Designing a nanobody against ribonuclease HI

The surface this nanobody covers on ribonuclease HI from Methanomicrobiales has two parts: a helical face where hydrophobic side chains sit among charged ones, and a neighboring loop with its flanking strands. Every structure and binding verdict here is computed rather than measured.

Target sequence: MSPVLETDGHEDWQVMRGMVLHGYTDGASRGNPGQAACACVLVDTDGKVVATVARVIGIRTNNEAEYQAVIDALNTAGALSATRITVCSDSQLVVRQLRGEYRVRKAHLLELHARVKDLERQFLSVEYRSVGRSDPWIRMADRLCNEALDSANT

Starting nanobody: QVQLQESGGGLVQAGGSLRLSCAASGSISSFNIMGWYRQAPGKLRELVAAIFNDGGTNYADSVKGRFTISRDNAKNTVYLQMNSLKAEDTAVYYCNAVRIRRGQLDQYWGQGTQVTVSS

The predicted pose of the binder on its target:
Amino acid sequence: MSPVLETDGHEDWQVMRGMVLHGYTDGASRGNPGQAACACVLVDTDGKVVATVARVIGIRTNNEAEYQAVIDALNTAGALSATRITVCSDSQLVVRQLRGEYRVRKAHLLELHARVKDLERQFLSVEYRSVGRSDPWIRMADRLCNEALDSANT
Amino acid sequence: QVQLQESGGGLVQAGGSLRLSCAASGSISSFNIMGWYRQAPGKLRELVAAIFNDGGTNYADSVKGRFTISRDNAKNTVYLQMNSLKAEDTAVYYCNAVRIRRGQLDQYWGQGTQVTVSS
């Protein structure tokens, strides 16, 4: 024996189990470029929605709006003190660029990509997953985007 | 405030069938999504099936071909038909409903119903 005991590993194990979130993101533009919005739905491991964000972002391309939605998800998750986040998007391009599988060539996207990489540092882990359009939370993020755009036009 | 009440759970032998019902205290036609989640002891809660207001559906891979979600707007009820049940389907099953109004997302949960599949 030992010990005694002390088990700093025990306390480390509990710290490493902190809050885990999934962020479901969508960006939309009416025209490409056009009036754009971004949205995200943050969901915990019990399936409960813990936050939503939806806002207009001015004249942007679709891909710029998608990147802005990721930025909003990471900012919101960080404000909630999440330690791990999986970002889910139906944009294979953005997911592959953020995973390092595709190059980012356009200057506007490079700047947004760099902002995402800076925000990643506040988490123990960040994952990016491509999900289908029939995913329930992706459909809700899409609805939030469209409602933001509809409200701005009235 | 909408209340959701699950029923139809119980003990069933492997290979058997159960039909779960989720009765809402108000109209379900206003919800964008209704669905079922499940949680087995020691595991995270997971989506099982969802039905959208346009009639589209989404299923977890582990239940595709065995489970069917449907709804009856006149009875304000969503159903989960579970066929070819396996021991790994043992869990508490929760009804869930989601709607967005004026940019606000509302989410409602039932209290759950136990499904136990015996070998």

Numbering runs sequentially along each chain, not by an antibody scheme. Initially, the binder's CDR1 and CDR2 loops address the target around Pro136, Arg139 and Met140, while CDR3 reaches from the helix across to Val49. Each round alters the best design so far, the incumbent, and is compared with it.

1. What does Asn32→His + Ile100→Arg do? Prediction: the pair is strongly disfavored by the calculation. In the starting design, both residues touch target Met140, and Ile100 in CDR3 also meets Arg143 and Leu144. The variant has no reliable docking arrangement, possibly because it brings a positive charge close to target Arg143. The starting design stays.

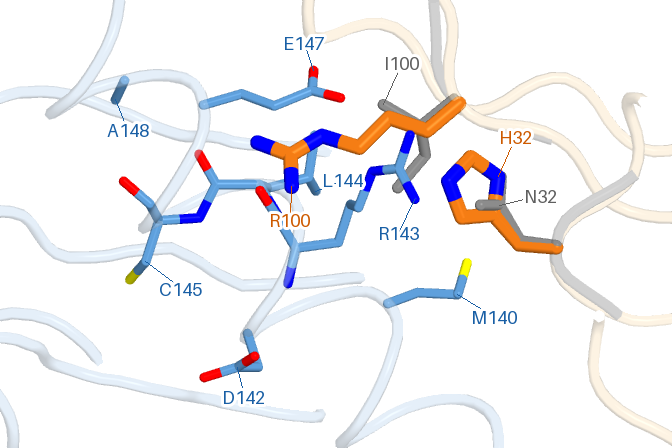
Asn32→His + Ile100→Arg overlaid on the incumbent's pose near Met140, Arg143 and Leu144, with old side chains gray, new ones orange and target residues blue. Throughout, dashed lines are the polar contacts of just the one model drawn; the description keeps to bonds found in a majority of the models.

2. How does Asn32→Asp + Arg101→Lys fare? Prediction: it is expected to enhance affinity. In CDR1, Asp32 keeps the contact with target Met140 and adds a salt bridge to Arg143. Neither arginine nor lysine at CDR3 position 101 touches the target consistently, so the bridge is the likelier cause, though the swaps are not separated. Both carry forward.

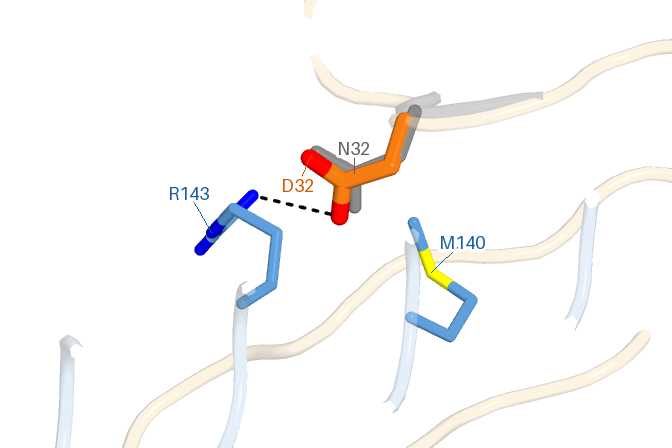
Asn32→Asp beside target Met140 and Arg143.

3. What about Ile33→Ala + Ile100→Val? Prediction: these swaps are predicted to improve binding. Ala33 in CDR1 loses target Pro136 and only grazes Met140. Val100 gives up Met140 but keeps Arg143 and Leu144, reaches Glu147, and hydrogen-bonds to Arg143 through its backbone. The backbone of binder Arg102 also gains a bond to target Glu147. Smaller side chains may let the loops settle against the helix. This becomes the incumbent.

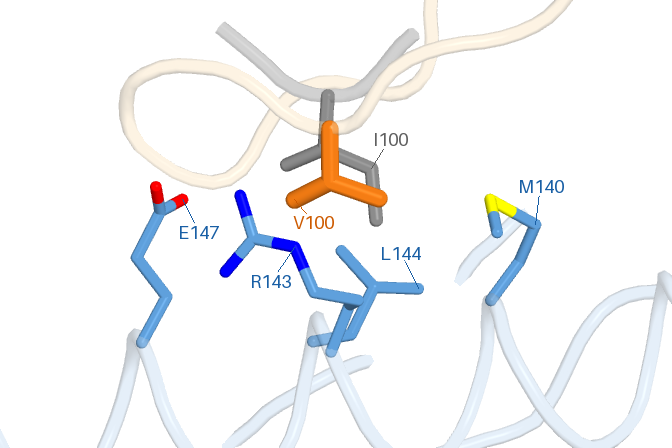
Ile100→Val among target Met140, Arg143, Leu144 and Glu147.

4. What follows from Ala33→Gln + Val98→Leu? Prediction: the pair is favored by the calculation. Gln33 rests against target Pro136 and Met140 and hydrogen-bonds to the Pro136 backbone, reaching where alanine could not. Leu98 in CDR3 keeps valine's partners, target Trp137 and Met140, perhaps filling the space more fully. Binder Arg45 loses hydrogen bonds to the target loop, while binder Gln107 regains one. Both swaps are kept.

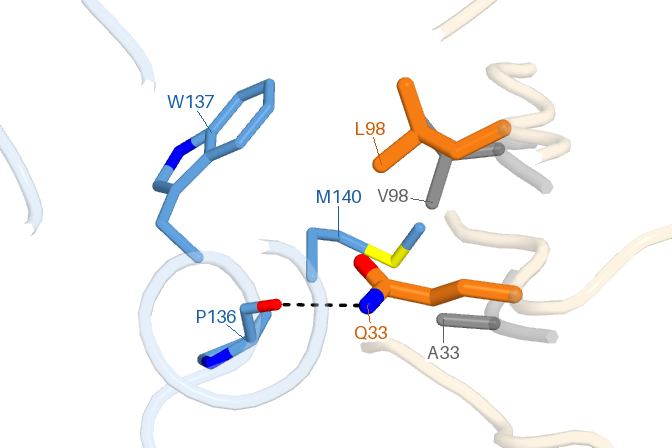
Ala33→Gln + Val98→Leu with target Pro136, Trp137 and Met140.

5. What happens with Asn58→Asp + Leu105→Asn? Prediction: it is expected to hurt badly, and the incumbent stands. Asn58 in CDR2 hydrogen-bonds to target Ser134, while Leu105 in CDR3 nestles among target Val41, Val49, Thr52 and Met140. The variant cannot be placed with confidence. Aspartate lacks asparagine's side-chain hydrogen-bond donor, and asparagine is a poor match for a greasy patch, so either swap could be responsible.

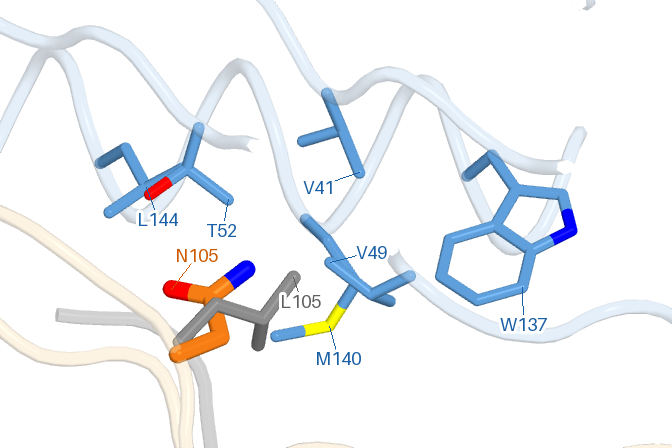
Leu105→Asn overlaid on the incumbent's pose near target Val41, Val49, Thr52 and Met140.

6. How does Leu98→Phe + Leu105→Met compare? Prediction: the predicted effect is negative. Both CDR3 positions keep their target partners, although binder Gln107 loses its hydrogen bond to the target Gly47 backbone. The contacts explain little, but a ring or a longer chain might nudge the loop out of place. Both leucines stay.

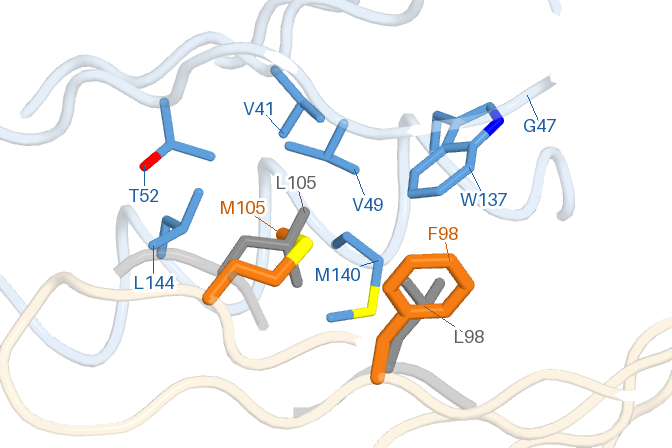
Leu98→Phe + Leu105→Met with target Val41, Val49, Trp137 and Met140.

7. What comes of Phe52→Val + Asp54→Glu in CDR2? Prediction: it is expected to reduce affinity sharply. Val52 still touches target Arg139 but no longer reaches Pro136. Asp54's salt bridge to Arg139 disappears, as Glu54 finds no lasting partner despite having the same charge. Side-chain length may matter here. Neither swap is kept.

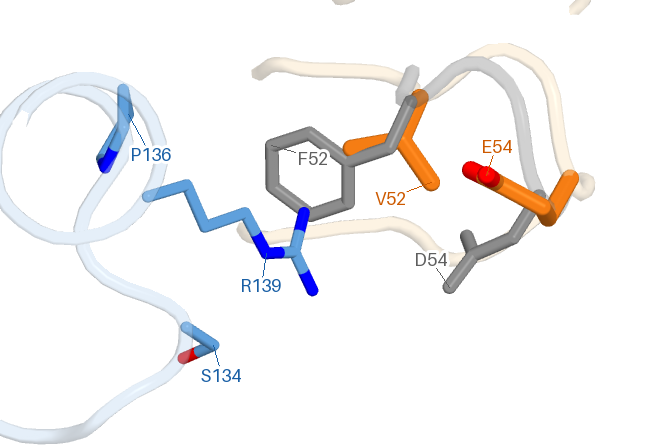
Phe52→Val + Asp54→Glu near target Ser134, Pro136 and Arg139.

8. And Asp32→Arg + Val100→Ile? Prediction: this is predicted to impair binding severely, and is dropped. No dependable complex emerges. Arg32 replaces the salt-bridge partner of target Arg143 with a like charge, making repulsion a plausible cause. Isoleucine at binder position 100 docks in earlier designs, so it seems the lesser suspect.

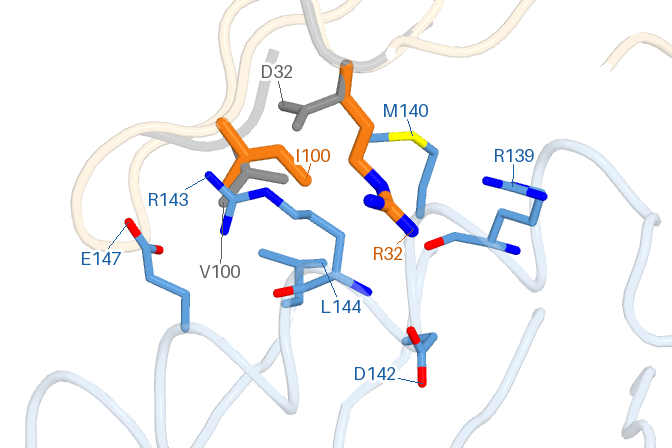
Asp32→Arg + Val100→Ile overlaid on the incumbent's pose near target Met140, Arg143, Leu144 and Glu147.

9. Where does Asp32→Asn + Gln107→Glu lead? Prediction: the calculation heavily disfavors it, and the incumbent remains. The variant's placement is uncertain. Asn32 removes the charge facing target Arg143, though the starting design docks without it. Gln107 in CDR3 hydrogen-bonds to the backbone of target Gly47 and Val49, and glutamate, lacking the amide donor, probably cannot do the same job.

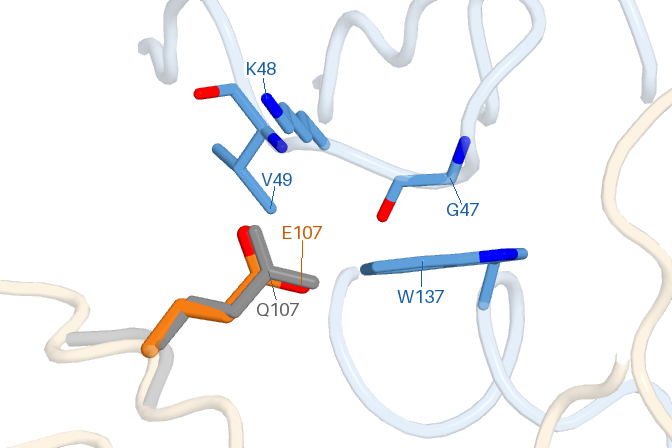
Gln107→Glu overlaid on the incumbent's pose near target Gly47, Lys48 and Val49.

10. What does Leu98→Ile + Gln104→Asp bring? Prediction: it is expected to hurt. Ile98 retains target Trp137 and Met140. In CDR3, Gln104 only brushes target Leu144 and Glu147, whereas Asp104 hydrogen-bonds to Thr52. However, binder Gln33 loses its hydrogen bond, and binder Val100 and Gln107 lose some packing, which may outweigh the gain. The variant is set aside.

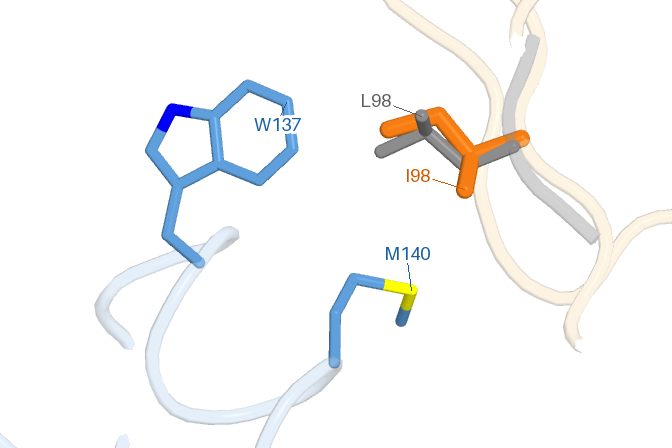
Leu98→Ile beside target Trp137 and Met140.

11. What is the effect of Gln33→Leu + Phe52→Leu? Prediction: computed binding is about unchanged. Leu33 keeps target Pro136 and Met140 without glutamine's hydrogen bond, and Leu52 keeps Arg139 but loses Pro136. Neither that bond nor the aromatic ring appears essential, although the swaps could offset each other. The incumbent holds.

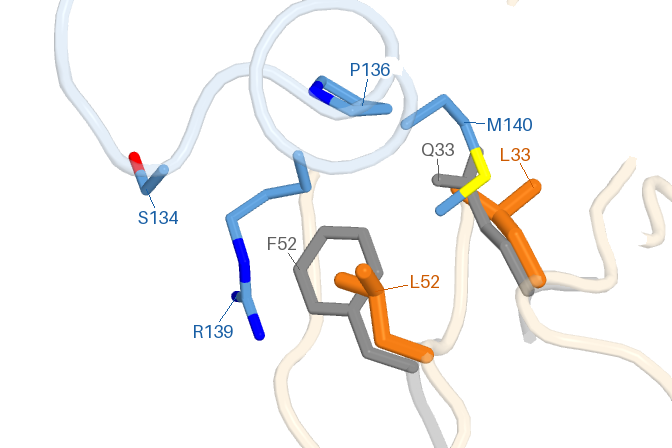
Gln33→Leu + Phe52→Leu with target Pro136, Arg139 and Met140.

12. How about Leu105→Phe + Gln107→Met? Prediction: the predicted effect is strongly negative, so both are discarded. The variant yields no trustworthy binding geometry. Phenylalanine may crowd leucine's niche by target Val41 and Val49, and methionine cannot reproduce glutamine's side-chain hydrogen bonds to the target loop.

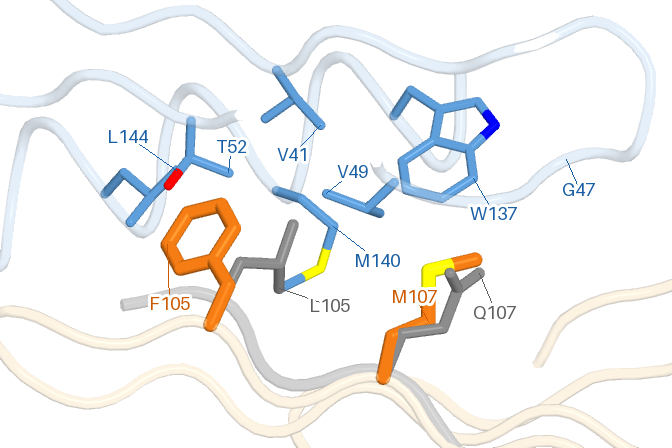
Leu105→Phe + Gln107→Met overlaid on the incumbent's pose near target Val41, Gly47, Val49 and Thr52.

13. What results from Phe52→Gly + Arg102→Lys? Prediction: the calculation is essentially indifferent, and the incumbent stays. Gly52 loses target Pro136 and hardly meets Arg139. Lys102 in CDR3 preserves the hydrogen bond to target Glu147, which uses the binder's backbone. Tolerance of glycine here suggests that Asp54→Glu is the main problem in round 7, though valine could carry its own cost.

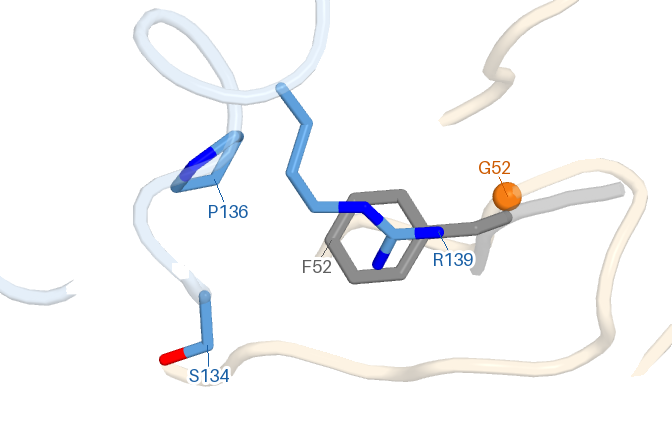
Phe52→Gly near target Ser134, Pro136 and Arg139.

14. How does Asp32→Glu + Gln107→Gly turn out? Prediction: it is expected to reduce affinity greatly. Glu32 maintains the salt bridge to target Arg143 but leaves Met140, and Gly107 has no steady hold on the target loop. CDR2 also loses packing against target Pro136. As in rounds 9 and 12, removing Gln107 is a plausible cause, without being isolated. Neither swap carries forward.

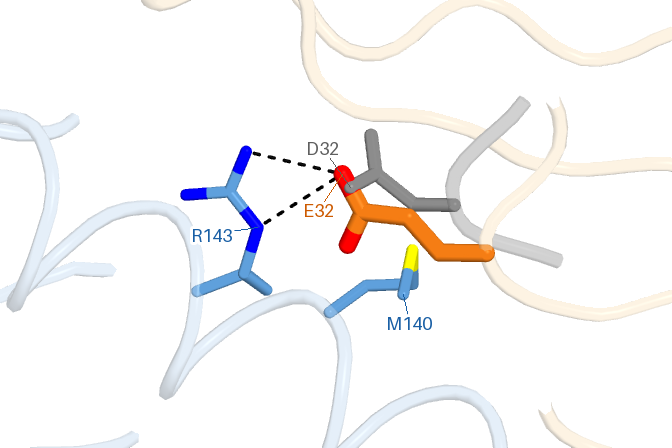
Asp32→Glu beside target Met140 and Arg143.

15. What happens with Leu98→Pro + Val100→Arg? Prediction: the pair is predicted to impair binding drastically, leaving the incumbent in place. No convincing docked structure is found. Proline may distort CDR3 where leucine meets target Trp137 and Met140, while arginine, as in round 1, would bring bulk and positive charge toward target Arg143.

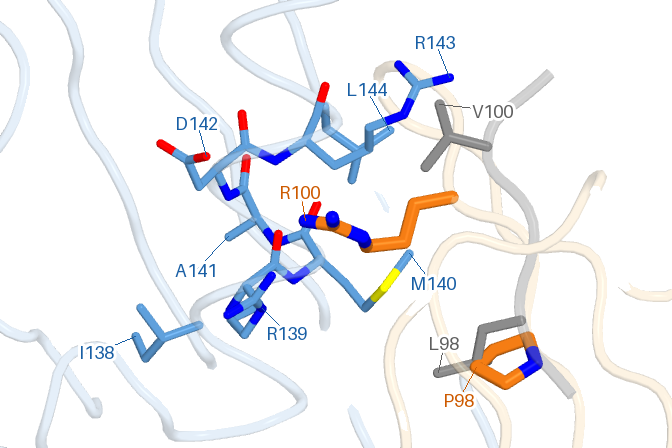
Leu98→Pro + Val100→Arg overlaid on the incumbent's pose near target Met140, Arg143 and Leu144.

The best design overall comes from round 4 and carries Asn32→Asp + Ile33→Gln + Val98→Leu + Ile100→Val + Arg101→Lys. The calculation strongly favors it over the start and models its interface with confidence.

Final nanobody: QVQLQESGGGLVQAGGSLRLSCAASGSISSFDQMGWYRQAPGKLRELVAAIFNDGGTNYADSVKGRFTISRDNAKNTVYLQMNSLKAEDTAVYYCNALRVKRGQLDQYWGQGTQVTVSS

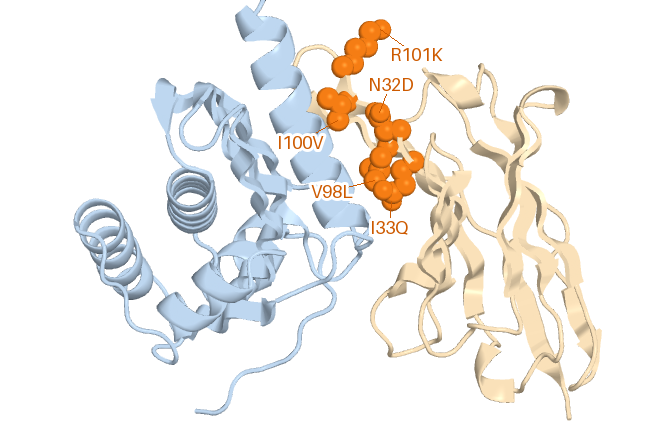
The whole final complex, with the target pale blue, the binder pale orange and side chains that differ from the start as orange spheres.

What does this target want? Because the swaps come in pairs, preferences at single positions are inferences. Along the helix, the predictions favor short acidic side chains: binder Asp32 facing target Arg143, and Asp54 facing Arg139. They also favor moderately sized aliphatic groups, with binder Leu98 against Trp137 and Met140, Val100 beside Leu144, and Leu105 in the patch around Val41 and Val49. At the edges, they favor keeping the binder's amides, Gln107 for the backbone of Gly47 and Val49 and, less certainly, Asn58 for Ser134.

Binder position 33 accepts glutamine or leucine over target Pro136 and Met140, and positions 52 and 102 show some latitude. The predictions argue against arginine at binder position 32 or 100, a longer acid at 54, proline at 98, aromatic bulk at 98 or 105, a polar residue at 105, and giving up the glutamine at 107.